Substitutions in an antibody Fv directed at 8-oxo-dGTP diphosphatase

Target, bacterial 8-oxo-dGTP diphosphatase: MEQANQRPIRVVAGLIFHDRRLLACQRHAGATFPLKWEFPGGKVENGESDLDALRRELKEELGIDVHDAELISAYEHSYNGGPRVSLCFYNVKSFHGEATNLVFQQISWEKVTDLGSLDFLEGDRRLIEQLLASDGEAPSDVERGR

Starting Fv, with VH and VL each numbered sequentially: VH: QVQLQESGPGLVKPSETLSLTCTVSGFSISGKDLHWVRQAPGKGLEWLGVILYNGRTTYNTPFTSRLTISVDTSKNQFSLKLSSVTAADTAVYYCARLNPISRTHWGQGTLVTVSS VL: EIVLTQSPDFQSVTPKEKVTITCRASQSVVLALHWYQQKPDQSPKLLIKFVSTLESGIPSRFSGSGSGTDFTLTINSLEAEDAATYYCQQMFTLLLTFGQGTKLEIK

In silico complex, binder last:
């Protein structure tokens, strides 16, 4: 039994770029970490691949059908009083549909350089630092980001 | 085209401070994560530390008391200072841009020998 | 600190043969494991990022696999120019680490 090495909860999130802006989502006022900003996504369920989880979450949260996505960052984060999470961030390369706010307090298309002004979840801050250090260049263009 | 170039004295006396500068062209170092890595002769790569886009630093554990990484954005340069050197600090020193989202870039490396 | 342990430390290899190098992490890095090649008197060169994604310009004979703690770099048909030292590297934490290296030489 590996008591000292409990496996982190695996979480996927999507980075959706359109016209050099990244979709940021604000958690509902009634949710845990209320009003914190995050990238859309959620926990990977048993038997799901990362891509299947990403597709399911982004359909539920934004109403879009993700076709293709590419892993661009992955790291562990520990929240106070909570389990460790393994965060995997995917650049959403193509999707069908128009991103619509189905669950969030609000959604906003933000320049990468402005992300630091939003009150993001601590777990997402390392990604934001990586994006800022990359000159704000979009990893790839989204073909149908509407 | 991107270029990183290390410069500084090739010989440093024991107990003194090793000081290197990385001169960067092809991108602005402002807002970037910038790394130093070294390699003792015949040995493997050893990460020394990073200065993050926001100016905060993280150093490899053995170096936390001796290492300083700093930037000079007006000259597009970043620097390494390693105090109280010994022969064990003899190595080729590399500056590098190591960001998982962007391309990696390495300097050509410069040998620093610690000897009296 | 995440320690990366490579195997073997050294391997003498015959051209056109398949070569396998392993990297074991002391704790899970999920998919945040990268491979570098370094030839004598040269800077390290990134070959593969995120376990299996080849960098632009890297020949298809190189491939990577694994997840969590156990990772493999494979060279399917070794060529003479592949004689080099290979390093795994993790960026899962801010305290970056390299494996100790695997030196490949041509028989």
């Amino acid at each position: 039994m590996e008591q000292a090495n409990q496996r982190p909860i695996r979480v996927v999130a999507g980075l959706i770029f359109h016209d050099r802006r990244l979709l940021a989502c604000q958690r509902h006022a009634g949710a845990t970490f209320p009003l914190k900003w995050e990238f859309p996504g959620g926990k990977v369920e048993n038997g799901e691949s990362d891509l299947d989880a990403l597709r399911r979450e982004l359909k539920e949260e934004l109403g879009i059908d993700v076709h293709d996505a590419e892993l661009i960052s992955a790291y562990e984060h520990s929240y106070n009083g909570g389990p460790r999470v393994s965060l995997c961030f995917y650049n959403v390369k193509s999707f069908h549909g128009e991103a619509t706010n189905l669950v969030f307090q609000q959604i906003s298309w933000e320049k990468v350089t402005d992300l630091g002004s939003l009150d993001f979840l601590e777990g997402d801050r390392r990604l934001i630092e990586q994006l800022l250090a990359s000159d704000g260049e979009a990893p790839s263009d989204v073909e149908r980001g509407r | 085209q991107v270029q990183l170039q290390e410069s500084g004295p090739g010989l440093v006396k024991p107990s003194e401070t090793l000081s290197l500068t990385c001169t960067v062209s092809g991108f602005s170092i402002s807002g970037k994560d910038l790394h130093w890595v070294r390699q003792a002769p015949g040995k493997g790569l050893e990460w020394l530390g990073v200065i993050l886009y926001n100016g905060r630093t993280t150093y490899n554990t053995p170096f936390t008391s001796r290492l300083t990484i700093s930037v000079d954005t007006s000259k597009n340069q970043f620097s390494l200072k390693l105090s109280s050197v010994t022969a064990a600090d003899t190595a080729v020193y590399y500056c590098a841009r190591l960001n998982p989202i962007s391309r990696t870039h390495w300097g050509q490396g410069t040998l620093v020998t610690v000897s009296s | 600190e995440i320690v990366l342990t490579q195997s073997p430390d050294f391997q003498s290899v015959t051209p056109k043969e398949k070569v396998t190098i392993t990297c074991r992490a002391s704790q899970s890095v999920v998919l945040a494991l990268h491979w570098y090649q370094q030839k004598p008197d040269q800077s390290p060169k990134l070959l593969i990022k995120f376990v299996s994604t080849l960098e632009s310009g890297i020949p298809s004979r190189f491939s990577g696999s694994g997840s969590g703690t156990d990772f493999t770099l494979t060279i399917n048909s070794l060529e003479a120019e592949d004689a080099a030292t290979y390093y795994c590297q993790q960026m899962f934490t801010l305290l970056l680490t390299f494996g100790q290296g695997t030196k490949l030489e041509i028989k």

All structures and effects on binding described here are computational predictions, not measurements.

1. The VH p.Ser102Ala variant is predicted to bind about as well as the starting Fv. In CDR-H3, serine and alanine both rest against target Ser134, which suggests that this contact has no need of the binder's hydroxyl. The starting Fv remains the current lead.

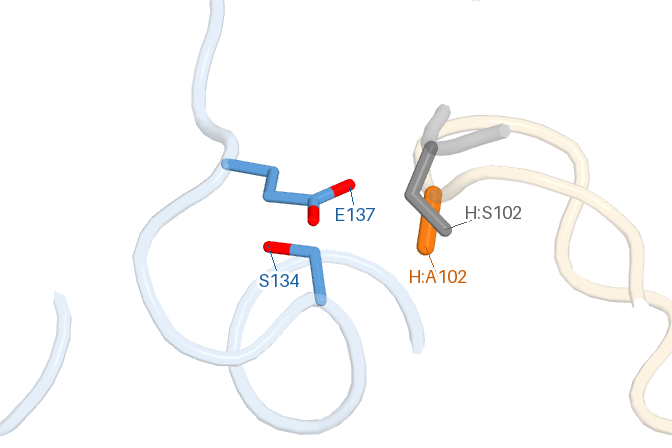
VH p.Ser102Ala beside target Ser134 and Glu137, with the old side chain in gray, the new one in orange and target residues in blue. The close-ups each come from a single predicted structure, whose polar contacts are dashed; the discussion ignores those that don't recur across predictions.

2. Where VH p.Ile101Leu is made, modelled affinity is essentially preserved. Both isomers lie against the target's helical Gln130 and Leu131, while leucine exchanges contact with Ser134 for contact with Ile72. This CDR-H3 site appears to accept either hydrophobic shape, and isoleucine is retained.

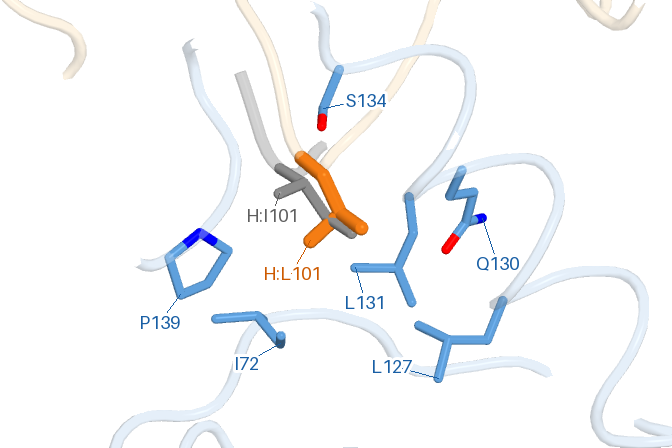
VH p.Ile101Leu among target Ile72, Leu127, Gln130, Leu131, Ser134 and Pro139.

3. For VH p.Gly31Lys, the predicted effect on binding is favorable. Like the glycine before it, this CDR-H1 lysine only grazes target Leu132 and Ala133, so its own contacts do not explain the gain. Elsewhere, VH Ile101 now reaches target Pro139, and the effect may be indirect. This design becomes the current lead.

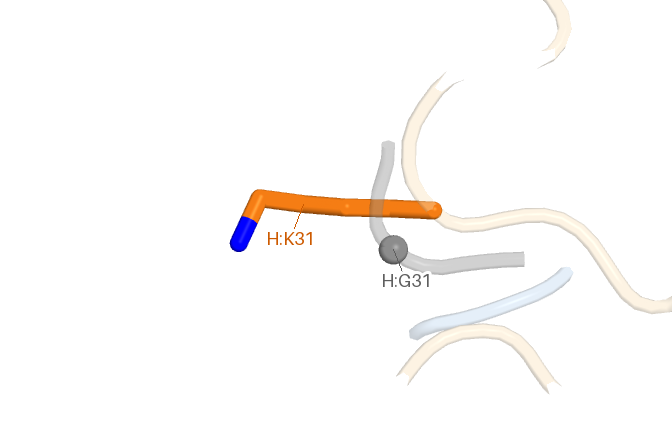
VH p.Gly31Lys, with no target residue near enough to be drawn.

4. Consider VH p.Asn54Ser, which is expected to improve binding greatly. The CDR-H2 asparagine has no lasting contact, and serine merely brushes target Glu129, but the surrounding interface rearranges. VH Asp33 forms a salt bridge with target Arg126, which gives up its hydrogen bonds to the backbone of VL Met91 and Phe92. VL Phe92 gains a main-chain hydrogen bond with target Glu76 and a contact with Ser86. The smaller side chain plausibly lets the Fv settle into a better position. This design is the new lead.

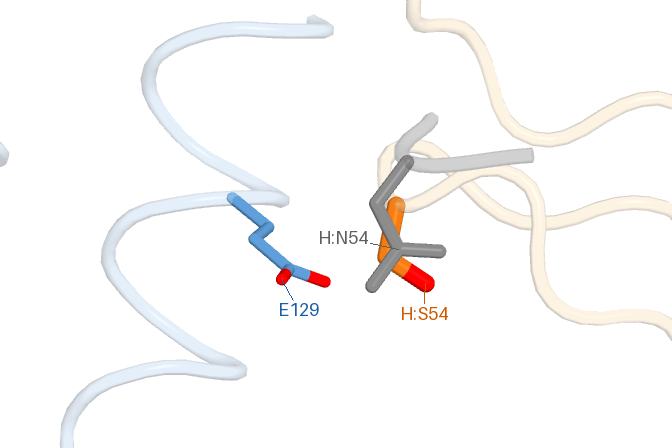
VH p.Asn54Ser near target Glu129, with the previous binder superimposed on the new pose.

5. As far as predicted binding goes, VH p.Ser102Ala + p.Thr104Asp is beneficial. Ala102 keeps the serine's contacts with target Ser134 and Glu137, while neither residue at CDR-H3 position 104 steadily engages the target. VH Ile101 loses touch with target Ser134, and none of this accounts for the gain. The neutral result in design 1 points toward Asp104, but the background differs and the aspartate is never tested alone. Both substitutions pass into the current lead.

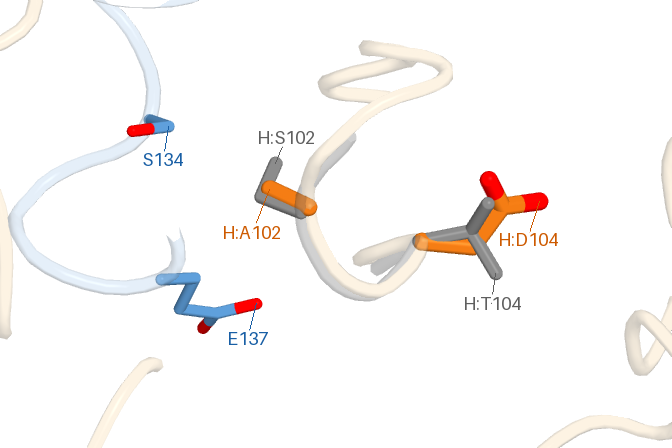
VH p.Ser102Ala + p.Thr104Asp with target Ser134 and Glu137.

6. Computed for VH p.Lys32Tyr: much weaker binding than the current lead. The CDR-H1 lysine touches target Ala133 and forms a salt bridge with Asp135. Tyrosine spreads over target Ala133, Ser134 and Asp135 and hydrogen-bonds to the Asp135 backbone, but offers no positive charge. The bridge from VH Asp33 to target Arg126 also disappears, as do the hydrogen bond from VH Arg97 to target Ala133 and the packing of VH Asn99 against target Gln130. Lost charge and added bulk may together unseat the neighboring loops. Lysine stays.

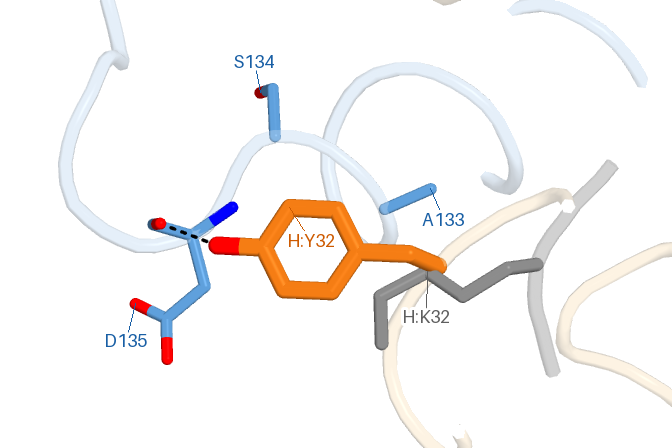
VH p.Lys32Tyr beside target Ala133, Ser134 and Asp135.

7. The VH p.Tyr53Phe + p.Arg97Ile variant is little different from the current lead in predicted binding. In CDR-H2, phenylalanine keeps a ring against target Glu129 and Leu132 but loses Ala133. In CDR-H3, isoleucine surrenders the arginine's salt bridge with target Asp135 and its hydrogen bond to the Ala133 backbone. VL Thr93 newly meets target Glu76. The tyrosine hydroxyl and the arginine seem dispensable, although compensation is possible. Neither substitution is kept.

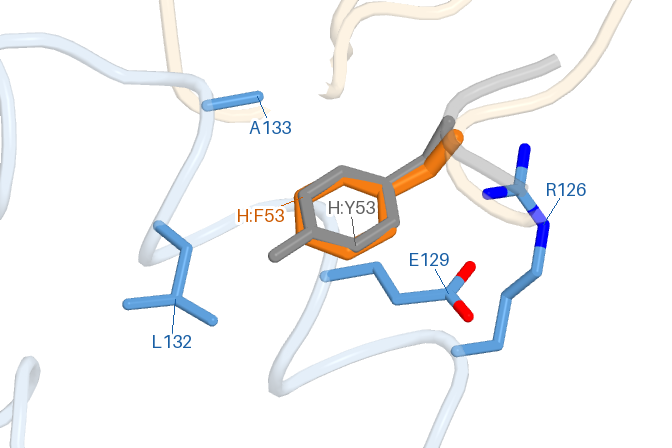
VH p.Tyr53Phe with target Arg126, Glu129, Leu132 and Ala133.

8. Where VH p.Asp33Ser + p.Tyr53Trp is made, predicted affinity falls sharply. The CDR-H1 serine cannot replace the aspartate's salt bridge with target Arg126 and only skims Ala133, while the VL Met91 backbone regains its bond to that arginine. Tryptophan covers target Glu129 and Leu132 and loses Ala133, as phenylalanine does. The missing charge pair is a likely cause, but its effect cannot be separated from that of the larger ring. The lead is unchanged.

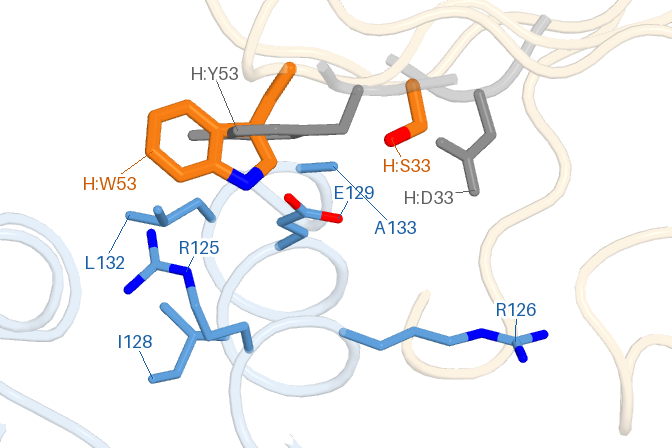
VH p.Asp33Ser + p.Tyr53Trp with target Arg125, Arg126, Ile128, Glu129, Leu132 and Ala133.

9. For VH p.Asn99Val, the computed effect on binding is unfavorable. The CDR-H3 asparagine both rests against target Gln130 and hydrogen-bonds to its backbone. Valine preserves only the packing, and VH Tyr53 loses contact with target Ala133. A nonpolar side chain probably leaves that backbone group without a suitable partner. Asparagine is retained.

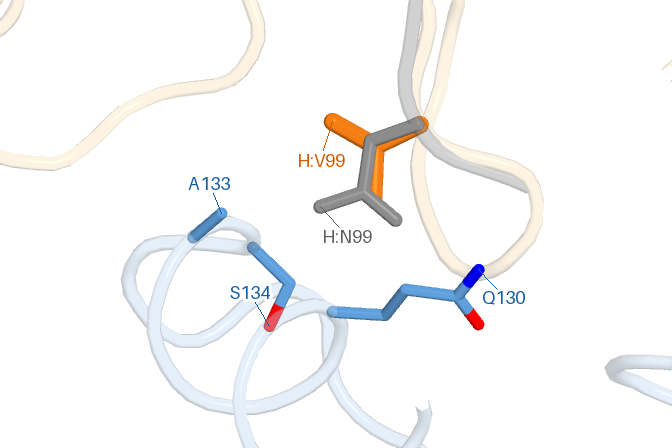
VH p.Asn99Val beside target Gln130, Ala133 and Ser134.

10. Consider VL p.Phe50His, which is predicted to leave binding much as it is. The CDR-L2 phenylalanine lies along the target strand at Leu71, Ile72 and Ser73. Histidine keeps Leu71 and Ile72, and VH Ile101 picks up target Ala138. A smaller, more polar ring apparently covers this patch adequately. The current lead stands.

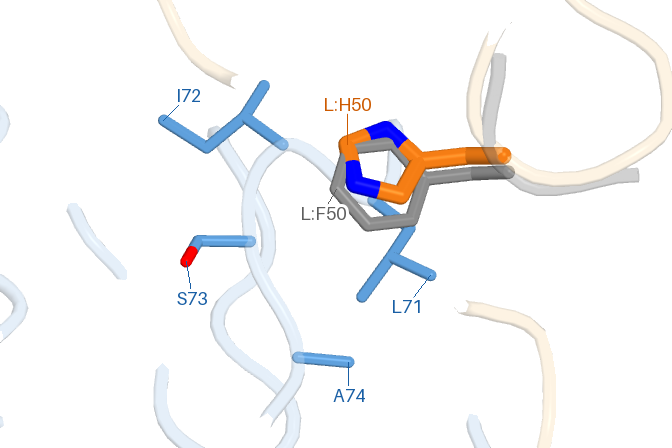
VL p.Phe50His along target Leu71, Ile72, Ser73 and Ala74.

11. As far as modelled binding goes, VH p.Asn99His + VL p.Phe50His is strongly detrimental. VL His50 again touches target Leu71 and Ile72 without Ser73. Since that substitution is neutral alone, the loss points to VH His99, by itself or in combination. His99 keeps the hydrogen bond and packing with target Gln130 and adds Ser134, while VH Ala102 loses target Glu137. These modest changes hardly explain so large a drop, though the ring may fit poorly where a compact amide sits well. The pair is not kept.

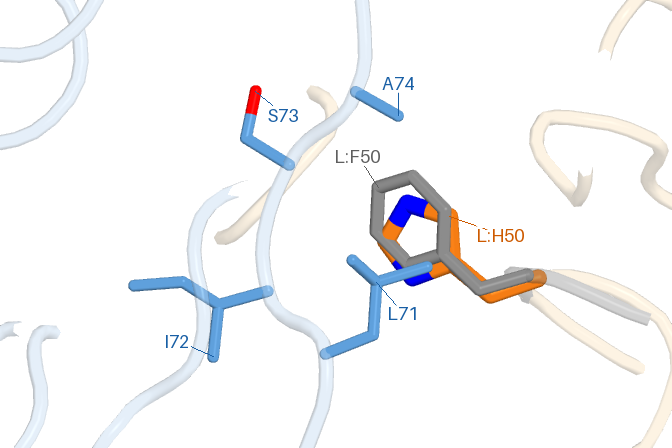
The VL p.Phe50His substitution of this design, with target Leu71, Ile72, Ser73 and Ala74.

12. Computed for VH p.Pro100Ser: essentially unaltered binding. The CDR-H3 proline leans on target Gln130, whereas serine hydrogen-bonds to that residue and to the backbone of target Ile72. The new bonds may only repay the cost of desolvating a hydroxyl and loosening the loop. Proline stays.

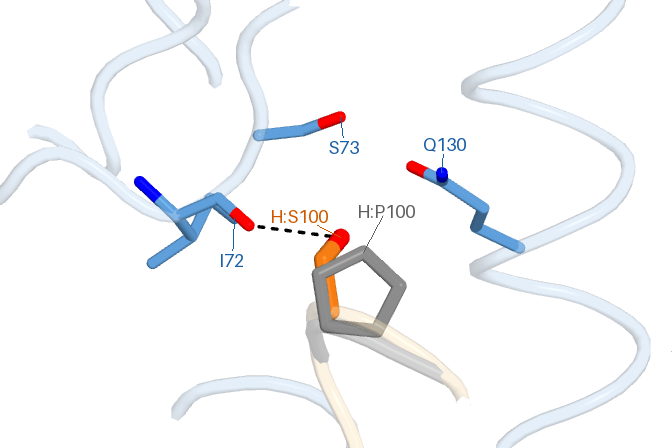
VH p.Pro100Ser with target Ile72, Ser73 and Gln130.

13. The VH p.Tyr53Lys variant is predicted to be a far weaker binder than the current lead. Tyrosine spans target Glu129, Leu132 and Ala133, but lysine scarcely reaches Leu132 and forms no salt bridge with Glu129. As in design 6, VH Asp33 loses its bridge to target Arg126, VH Arg97 its bond to Ala133, and VH Asn99 its packing against Gln130. New contacts from VH Lys32, VH Ile101 and VL Met91 do not compensate. A flat ring on this helix seems to steady the wider interface, and tyrosine is retained.

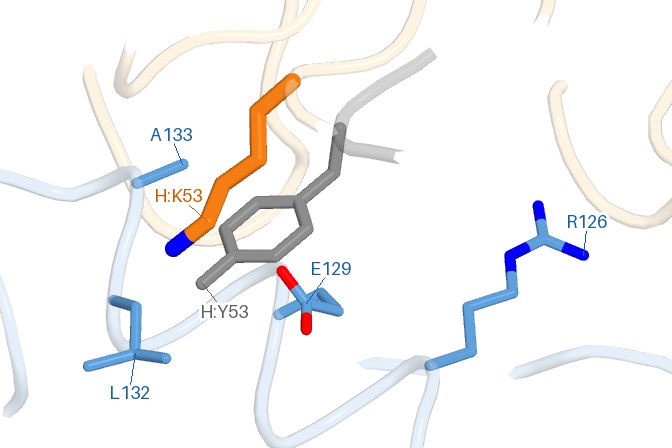
VH p.Tyr53Lys with target Arg126, Glu129, Leu132 and Ala133.

14. Where VH p.Arg103Ser + VL p.Phe92Ile is made, computed affinity holds roughly level. In CDR-H3, serine replaces the arginine's salt bridge and packing at target Glu137 with a hydrogen bond. In CDR-L3, isoleucine keeps target Tyr75 and Glu76 but loses Ala74 and Ser86. Both positions preserve their backbone hydrogen bonds. VH Arg97 now pairs with target Glu137 and VL Leu94 meets target Arg126, which may offset the losses. The lead is unchanged.

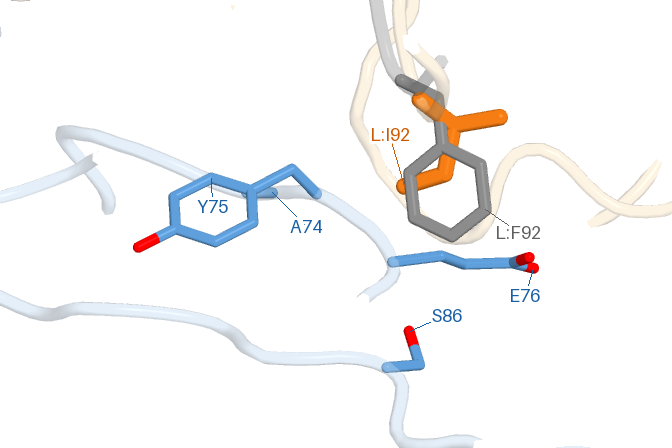
VL p.Phe92Ile beside target Ala74, Tyr75, Glu76 and Ser86.

15. For VH p.Arg103Lys, the predicted effect on binding is negligible. Lysine keeps the backbone hydrogen bond with target Glu137 but, despite its charge, loses the salt bridge and packing. Together with design 14, this suggests that the side chain's hold on this target loop contributes little. Arginine stays.

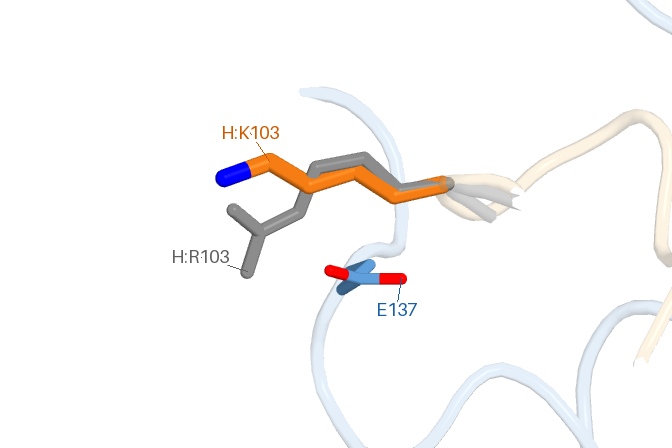
VH p.Arg103Lys beside target Glu137.

16. Consider VH p.Arg97Asn, which is expected to leave binding about the same. The shorter side chain has no persistent target contact, forfeiting both the Asp135 salt bridge and the Ala133 backbone bond. This agrees with design 7, perhaps because VH Lys32 already supplies a countercharge for target Asp135. The substitution is not carried forward.

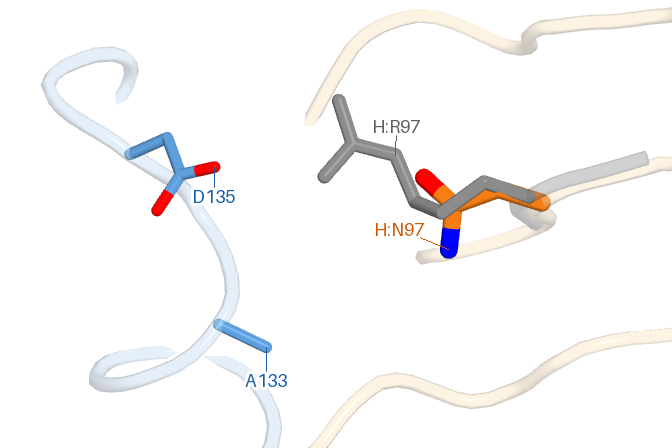
VH p.Arg97Asn with target Ala133 and Asp135.

The best design overall is design 5, which carries VH p.Gly31Lys + p.Asn54Ser + p.Ser102Ala + p.Thr104Asp. It is predicted to bind far better than the starting Fv, and its interface is modelled with confidence.

Its sequence: VH: QVQLQESGPGLVKPSETLSLTCTVSGFSISKKDLHWVRQAPGKGLEWLGVILYSGRTTYNTPFTSRLTISVDTSKNQFSLKLSSVTAADTAVYYCARLNPIARDHWGQGTLVTVSS VL: EIVLTQSPDFQSVTPKEKVTITCRASQSVVLALHWYQQKPDQSPKLLIKFVSTLESGIPSRFSGSGSGTDFTLTINSLEAEDAATYYCQQMFTLLLTFGQGTKLEIK

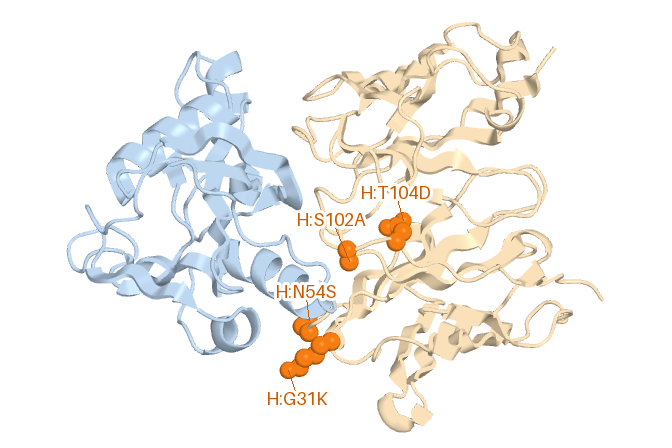
The whole final complex, with the target in pale blue, the binder in pale orange and side chains that differ from the start as orange spheres.

The predictions favor a binder that grips the target's helix and adjoining loop from Arg126 to Asp135. This calls for a positive VH Lys32 opposite target Asp135, an aromatic ring at VH 53 over target Glu129 and Leu132, and the compact amide of VH Asn99 at the backbone of target Gln130. An acidic VH Asp33 facing target Arg126 probably matters too, since that bridge appears with the largest gain and vanishes in several large losses. At the margins, the predictions prefer VH Lys31, VH Ser54 and the pairing of VH Ala102 with Asp104.

There is more latitude at VH 97, 100, 101 and 103, and at VL 50 and 92, which cover the target strand from Leu71 to Glu76. The changes to avoid are tyrosine at VH 32, lysine at VH 53, valine or probably histidine at VH 99, and serine at VH 33 combined with tryptophan at VH 53.